Minibinder design against a YxiG family protein

The target is a YxiG family protein from Robertmurraya, possibly a single domain of it.

Target sequence: MENLNEKLGSLWASVIEKIDFNLMENSIRMNLKLTENGNVEYFEIAFKNVSSYYFLKNNGENRFSFYELEDGDYLELTSIDYFENGIGEISMNSSYEWTKEYYSSANFVIEIWSSLLLIEADIFELNKKTYTHLMKF

Starting binder: GRPLSKEQKLRARSVAYRADHLLRRRRGSPEYKERKARGEAPGPGDAAYIALDRFLDLLEEAVEEDRPEEVDEYSAALEAIISQFKAAR

A model of the two together, with the target as the first chain:
């Protein structure tokens, strides 16, 4: 488990070619393509035993004020970080008291451009390597 | 200036978002907030973040002014700094 964040660092700036949320299997899978100095590398990642996820699409402005990309806008995995103790409790502050029965944390934090994807998962796979017991909270 | 290629724009966007992520993570950290409240930020440990912020400003200007050689230079500088963060964990 040591250096999982170092391994995750190798995924930064990869293109998300496919993302699959499978509620029946409690899994999230991504196919990633990283191009670096003309070299192309492919990664398959999977989050398994997923207990929660939260996706917030940022519809605000990009920091770069220039531009709409021409044809073929794509999603990029800007960053991914692992927090073994989680990022803290995520719960609803709502006047509807029953919503407080739903809570989680997250131990994976992903930025896709300016959008945020939080995942709480106990198992992570990078290609053929499996990391288990990732929820230390 | 000369028009930027699609590849230059994509590289600049990618590195800008990564640099911005690192800057936001630093500014939001309890350690940095405490030092700033004491008038002790930025300090010696913030040099890489200061460089990220400066090169990000330069990159943004180079993109706005259609200066492709500078876009390549500043994108590469930002990539190198970001790589240092990944190597240091």
């Amino acid at each position: 488990m040591e250096n999982l964040n170092e391994k995750l660092g190798s995924l930064w700036a990869s293109v998300i070619e496919k993302i699959d949320f499978n509620l029946m299997e409690n899994s999230i899978r991504m196919n990633l393509k990283l191009t670096e100095n003309g070299n192309v590398e492919y990664f398959e990642i999977a989050f398994k035993n997923v207990s929660s996820y939260y996706f917030l699409k940022n519809n605000g402005e990009n920091r770069f004020s220039f531009y709409e990309l021409e044809d073929g806008d794509y999603l990029e995995l800007t960053s991914i970080d692992y927090f073994e103790n989680g990022i803290g409790e995520i719960s609803m502050n709502s006047s509807y008291e029953w919503t407080k029965e739903y809570y989680s944390s997250a131990n994976f934090v992903i930025e896709i451009w300016s959008s945020l994807l939080l995942i709480e998962a106990d198992i992570f796979e990078l290609n053929k390597k499996t990391y288990t017991h990732l929820m230390k909270f | 200036g000369r028009p930027l290629s699609k590849e230059q724009k994509l590289r600049a966007r990618s590195v800008a978002y990564r640099a911005d992520h690192l800057l936001r993570r630093r500014r939001g950290s309890p350690e940095y907030k405490e030092r700033k409240a004491r008038g002790e930020a930025p300090g010696p440990g913030d040099a890489a973040y200061i460089a990220l912020d400066r090169f990000l400003d330069l990159l943004e200007e180079a993109v706005e002014e259609d200066r492709p050689e500078e876009v390549d230079e500043y994108s590469a500088a930002l990539e190198a700094i970001i790589s240092q963060f990944k190597a240091a964990r």

All structures and binding outcomes here are computed predictions, and none has been tested by experiment.

Round 1. If the binder acquires Tyr17→Glu, the complex is predicted to be about as stable as before. Tyr17, on helix 1, lies against the target's Trp113 and Ser114. Glutamate keeps both contacts and adds a hydrogen bond to the Ser114 backbone, while the binder's His21 loses its bond to target Asp81. The aromatic ring seems dispensable, and the starting design remains the current lead.

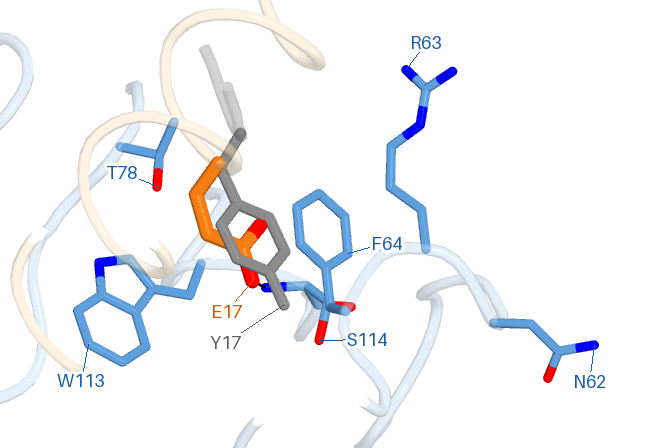
Tyr17→Glu near target Trp113 and Ser114, with the old side chain gray, the new one orange and target residues blue. Only one of the repeated predictions is pictured each time, with dashes for its possible hydrogen bonds; only those that persist from model to model count as bonds in the text.

Round 2. Taken together, Tyr17→Lys, Leu22→Phe and Glu60→Phe appear to disfavor binding in the model. Lys17 leaves the target's Trp113 and Ser114 for Phe64, Thr78 and a salt bridge with Glu111. Phe22 loses leucine's contact with target Trp12, while Phe60, on helix 3, spreads over Arg63, Phe64 and Phe66. Giving up the tryptophan contacts may be the cost, but the edits cannot be separated.

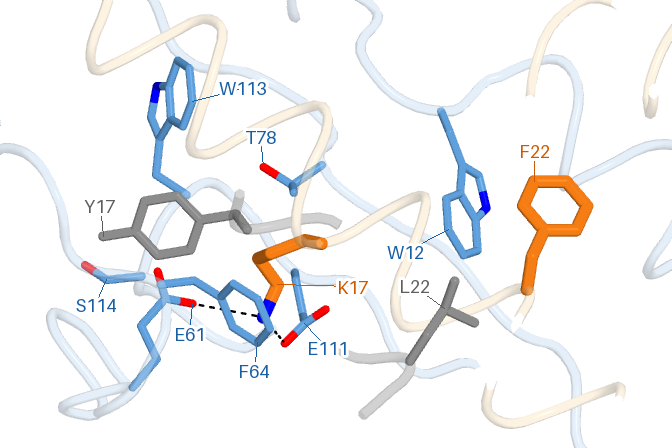
Tyr17→Lys and Leu22→Phe with target Trp12, Phe64, Glu111 and Trp113.

Round 3. Ala16→Met has essentially no effect on predicted binding. Alanine, on helix 1, already touches the target's Phe64, and methionine extends to Phe66 as well. A flexible nonpolar chain suits these rings, but the extra reach brings no evident benefit, so alanine stays.

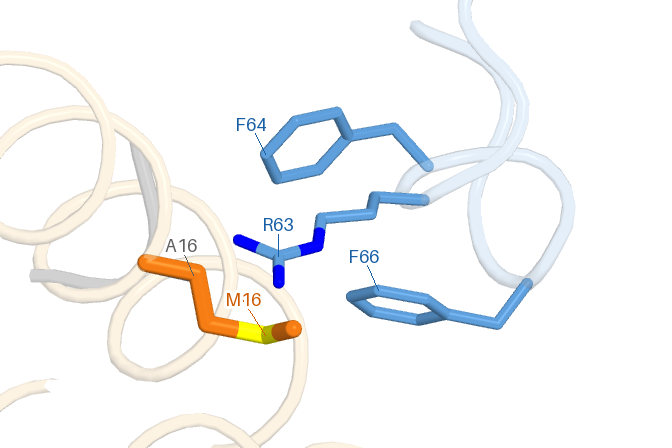
Ala16→Met beside target Arg63, Phe64 and Phe66.

Round 4. With His21→Phe on the binder, computed binding is level with the current lead. This helix 1 histidine contacts the target's Trp12 and Ser79 and hydrogen-bonds to Asp81 and Glu111. Phenylalanine keeps only the packing against Trp12 and Ser79. Either those bonds are worth little or the more hydrophobic ring makes up for them.

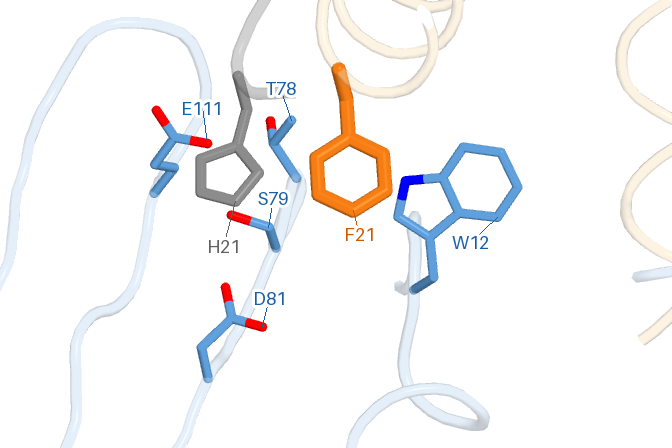
His21→Phe among target Trp12, Ser79, Asp81 and Glu111.

Round 5. The variant carrying Ser14→Tyr, Tyr17→Trp and Arg89→Tyr is predicted to perform far worse against the target than the current lead. The model cannot place it reliably, so there are no new contacts to read. In the lead, the small Ser14 hydrogen-bonds to target Glu76 and, like Tyr17, touches Trp113, while the terminal Arg89 has no consistent partner. Larger rings at 14 and 17 could crowd that face of helix 1, though no edit is tested alone.

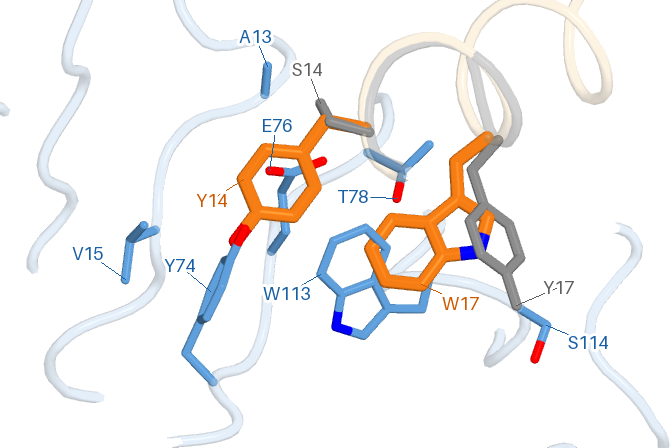
Tyr17→Trp and Ser14→Tyr overlaid on the earlier design's pose, with target Glu76, Trp113 and Ser114.

Round 6. Should the binder take on Tyr17→Thr, the complex is expected to be less stable. Threonine touches only the target's Thr78, abandoning Trp113 and Ser114. It is probably too short to span the gap, and its β-branching is a poor match for a helix. Glutamate, which kept those contacts, was tolerated.

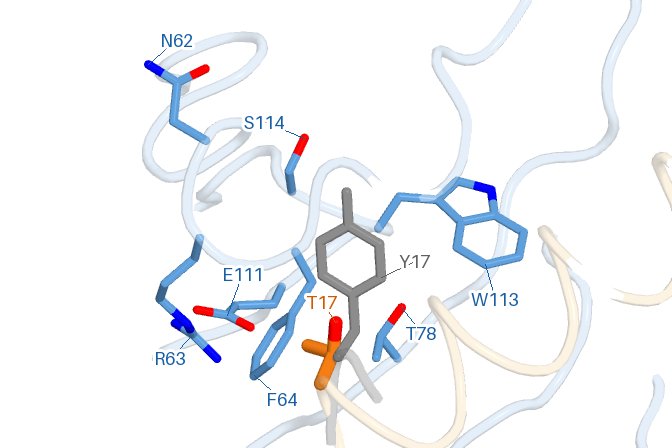
Tyr17→Thr with target Thr78, Trp113 and Ser114.

Round 7. As a set, Asp53→Ser, Leu56→Ile and Glu64→Pro appear to disfavor modelled binding. All lie on helix 3. Asp53 only grazed the target's Arg63 and serine has no lasting contact, while Ile56 settles against Phe64, which leucine just brushed. Pro64 forfeits the hydrogen bond to target Ser65 and, lacking an amide hydrogen, may distort the helix. It is a plausible culprit, but an unproven one.

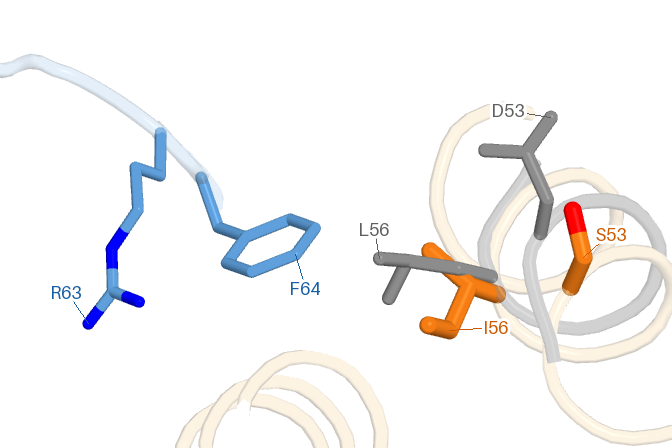
Leu56→Ile and Asp53→Ser near target Arg63 and Phe64.

Round 8. Tyr17→Gln leaves predicted binding about where it was. Glutamine gives up the target's Ser114 but still lies on Trp113 and hydrogen-bonds to its backbone. As with glutamate, a polar chain that stays on this tryptophan seems able to replace tyrosine without improving on it.

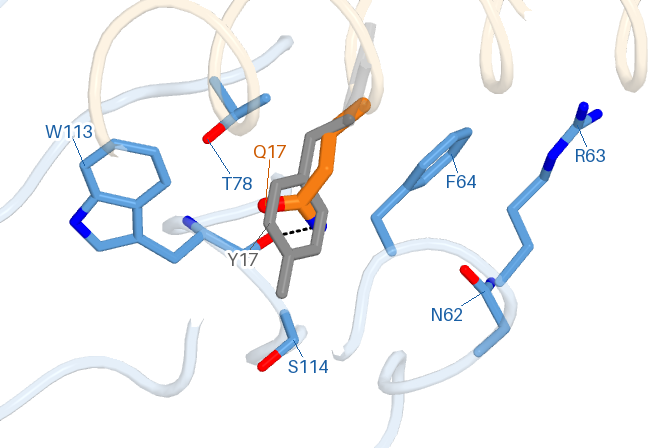
Tyr17→Gln next to target Trp113 and Ser114.

Round 9. Putting Tyr17→Leu on the binder sends computed binding up relative to the current lead. Where tyrosine met the target's Trp113 and Ser114, leucine packs against Phe64 and Trp113. A compact nonpolar group probably fits these rings well without burying polar atoms. The binder's Leu10 and Ala12 gain contacts too, but they did so with glutamine, to no advantage. Leu17 is carried forward, despite the loss of the salt bridge from binder Asp20 to target Arg63.

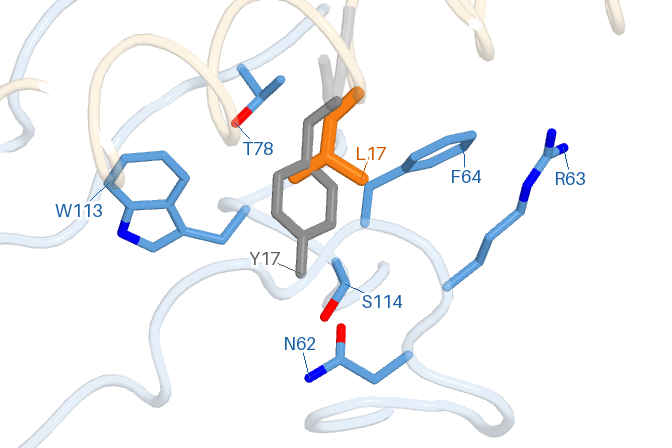
Tyr17→Leu with target Phe64, Trp113 and Ser114.

Round 10. The Arg18→Glu variant is expected to fare far worse against the target than the current lead. Arg18, on helix 1, lies across the target's Trp12, Ala13 and Thr78. Glutamate makes no stable contact, and the binder adopts a different pose. Arginine's long chain and flat cationic tip suit a tryptophan ring, and a shorter, negative residue would be a poor substitute on a surface already rich in acids.

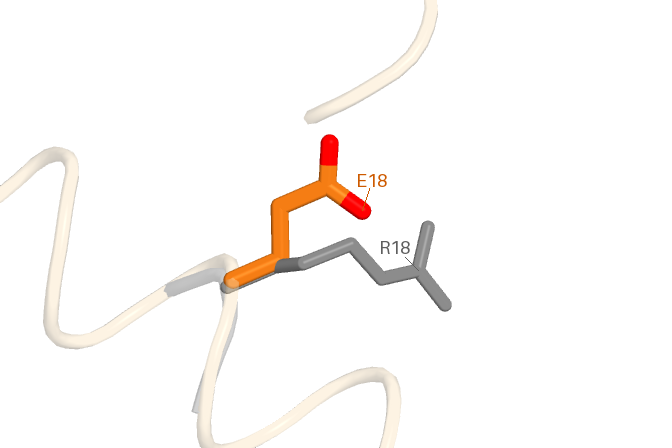
Arg18→Glu with the earlier binder overlaid on the variant's pose, where no target residue is near enough to draw.

Round 11. Assuming the binder acquires Glu60→Gln, the modelled complex is about as stable as before. In the current lead, Glu60 forms a salt bridge with the target's Arg63 and rests on Phe64 and Phe66. Glutamine retains only Phe66, which suggests that the charge pair contributes little. Glutamate stays.

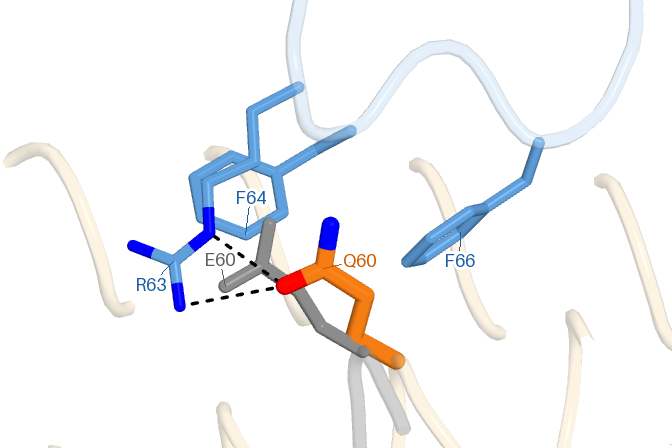
Glu60→Gln facing target Arg63, Phe64 and Phe66.

Round 12. Taken on its own, Leu10→Arg is predicted to disfavor binding. Leucine, early in helix 1, nestles among the target's Tyr67, Tyr74 and Trp113. Arginine keeps only Tyr74 and pairs with Asp73, while the binder's Lys6 loses its own bridge to that aspartate. Hydrophobic packing thus seems to be sacrificed merely to exchange one salt bridge for another.

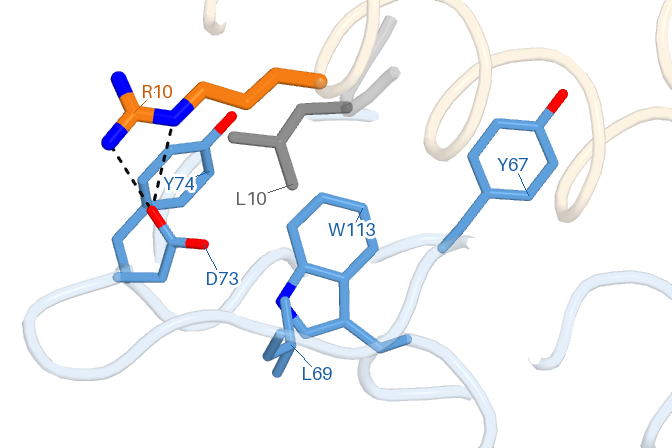
Leu10→Arg among target Tyr67, Asp73, Tyr74 and Trp113.

Round 13. Arg13→Trp improves predicted binding. This helix 1 arginine hydrogen-bonds to the target backbone at Ser65 and Tyr67 and touches Ser65, Leu69 and Trp113. Tryptophan bonds to the Phe64 backbone instead and packs against Phe66, Tyr67, Leu69 and Trp113. Its broad ring probably covers this aromatic patch better while still offering a hydrogen-bond donor. Binder Asp20 also regains its bridge to target Arg63, as Asp57 loses one. Trp13 joins Leu17 in the current lead.

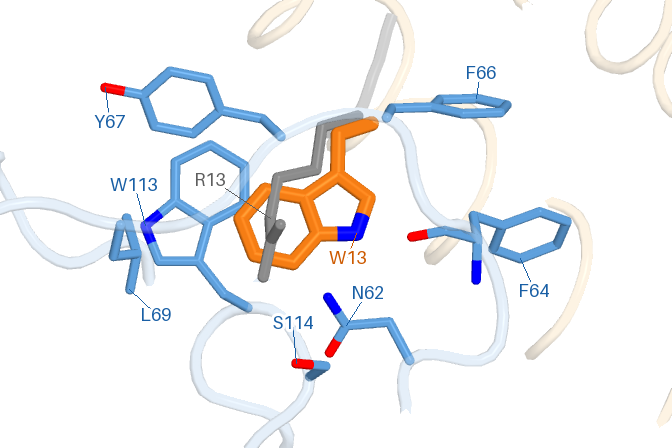
Arg13→Trp with target Phe64, Phe66, Tyr67, Leu69 and Trp113.

Round 14. With Lys86→Arg on the binder, computed binding is flat against the current lead. Lysine, on helix 4, forms a salt bridge with the target's Glu36. Arginine preserves it and also touches Gly9, hydrogen-bonding to its backbone. These additions make no clear difference in this background, and lysine is kept.

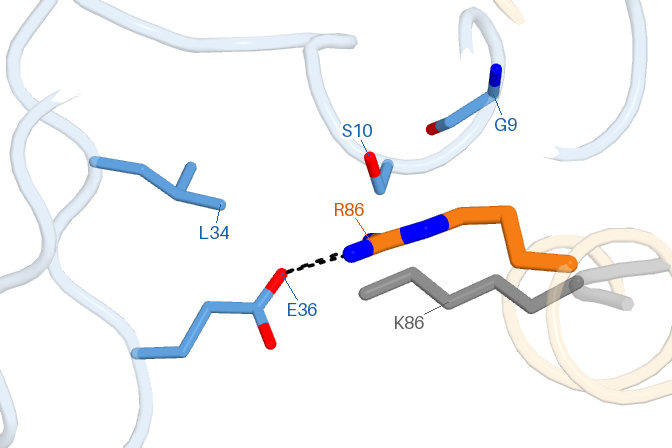
Lys86→Arg near target Gly9 and Glu36.

Round 15. The variant with Ala16→Gln, Arg18→Ile and Arg25→Asn is predicted to perform far worse than the current lead. No trustworthy arrangement of the complex emerges. In the lead, Ala16 sits on the target's Phe64 and Phe66, Arg18 on Trp12, Ala13 and Thr78, and Arg25 pairs with Asp81. Round 10 makes the loss of Arg18 a natural suspect, but a polar group at 16 or the missing charge at 25 could also contribute.

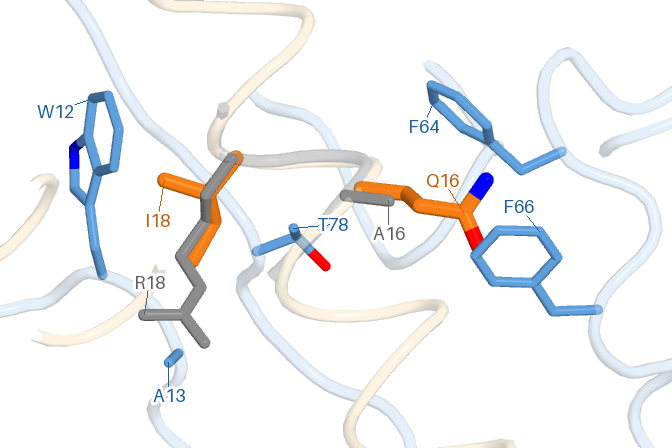
Arg18→Ile and Ala16→Gln overlaid on the earlier design's pose, with target Trp12, Ala13, Phe64, Phe66 and Thr78.

Round 16. If the binder acquires Glu60→Val, the complex is expected to be about as stable as before. Valine rests on the target's Phe64 and Phe66, just as glutamate does. Together with the glutamine result, this suggests that the position needs little more than some carbon surface near the rings. Glutamate again stays.

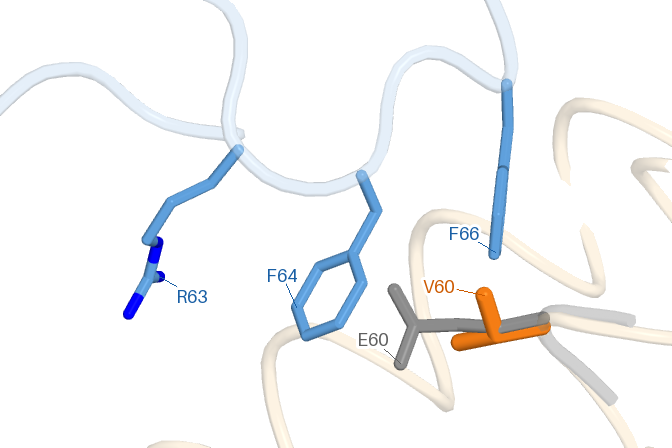
Glu60→Val beside target Arg63, Phe64 and Phe66.

Round 17. Taken together, His21→Tyr, Arg54→Glu and Glu73→Arg appear to favor binding in the model. Tyr21 drops histidine's contact with the target's Ser79 but keeps Trp12 and the hydrogen bond to Asp81, pairing a larger ring with a donor that phenylalanine lacked. Binder positions 54 and 73, on helices 3 and 4, have no steady partner on the target before or after. The binder's Arg89 newly touches target Asn5 and bridges to Asp81. Although only Tyr21 of the edited residues is at the interface, the charge swaps could act indirectly, so the credit stays with the set, and all three go forward.

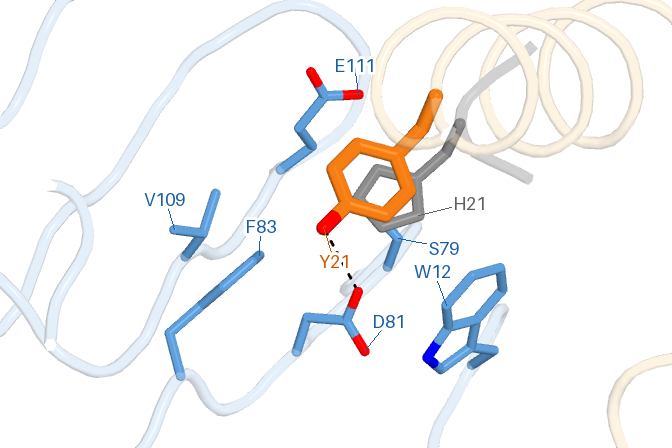
His21→Tyr with target Trp12, Ser79, Asp81 and Glu111.

Round 18. Lys86→Arg, now in this new background, greatly weakens predicted binding. Here lysine touches the target's Gly9, whereas arginine moves to Trp12 and Glu36, bonding to the backbone of the former and pairing with the latter. Meanwhile binder Arg89 leaves target Asn5, and binder Asp20 loses its bridge to Arg63. These shifts do not readily explain so large a drop. Since the edit was neutral in round 14, its effect seems to depend on the rest of the design.

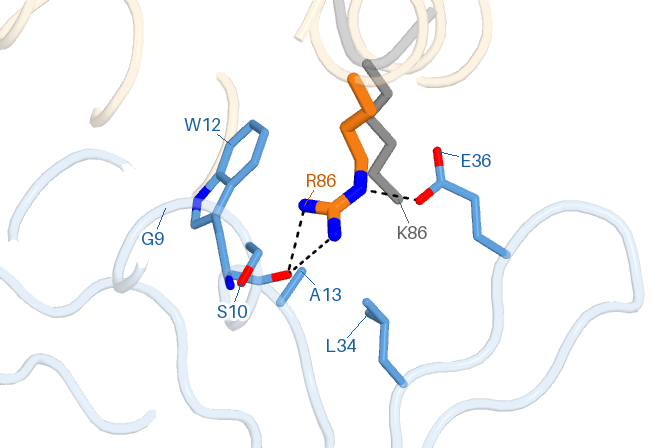
Lys86→Arg with the earlier binder overlaid on the variant's pose, near target Gly9, Trp12 and Glu36.

The best design is the one from round 17, carrying Arg13→Trp, Tyr17→Leu, His21→Tyr, Arg54→Glu and Glu73→Arg. It is predicted to bind far better than the starting design, and its interface is modelled with confidence.

Final binder: GRPLSKEQKLRAWSVALRADYLLRRRRGSPEYKERKARGEAPGPGDAAYIALDEFLDLLEEAVEEDRPEEVDRYSAALEAIISQFKAAR

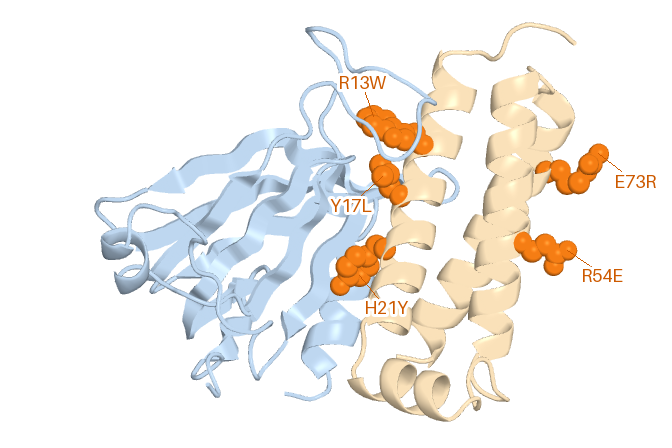
The whole final complex, with the target pale blue, the binder pale orange and side chains that differ from the start as orange spheres.

The predictions favor a binder whose helix 1 presents nonpolar side chains to the target's aromatic loops. That means leucine at 10 against Tyr67, Tyr74 and Trp113, tryptophan at 13 over Phe66, Tyr67, Leu69 and Trp113, and leucine at 17 against Phe64 and Trp113. Farther along, they favor keeping Arg18 on the target's Trp12, with Leu22 and a ring at 21 alongside. Tyrosine is the ring in the best design, though it was never tested alone.

Polar contacts complete the modelled interface: binder Ser14 meets target Glu76, Lys6 meets Asp73, Asp20 meets Arg63, and Tyr21, Arg25 and Arg89 converge on Asp81. Helix 3 adds packing on the target's Phe64 and Phe66, where binder position 60 accepts glutamine or valine without gain, much as position 16 accepts methionine.

The models argue against an acid at binder position 18, arginine in place of Leu10, a residue at 17 that loses touch with the target's Trp113, and arginine at 86 in the final background. Large rings at 14 and 17 and proline at 64 are also suspect, though only from combined edits. Across the run, an added hydrogen bond or salt bridge is no assurance of better predicted binding, and both single edits that help place nonpolar surface on the target's aromatic rings.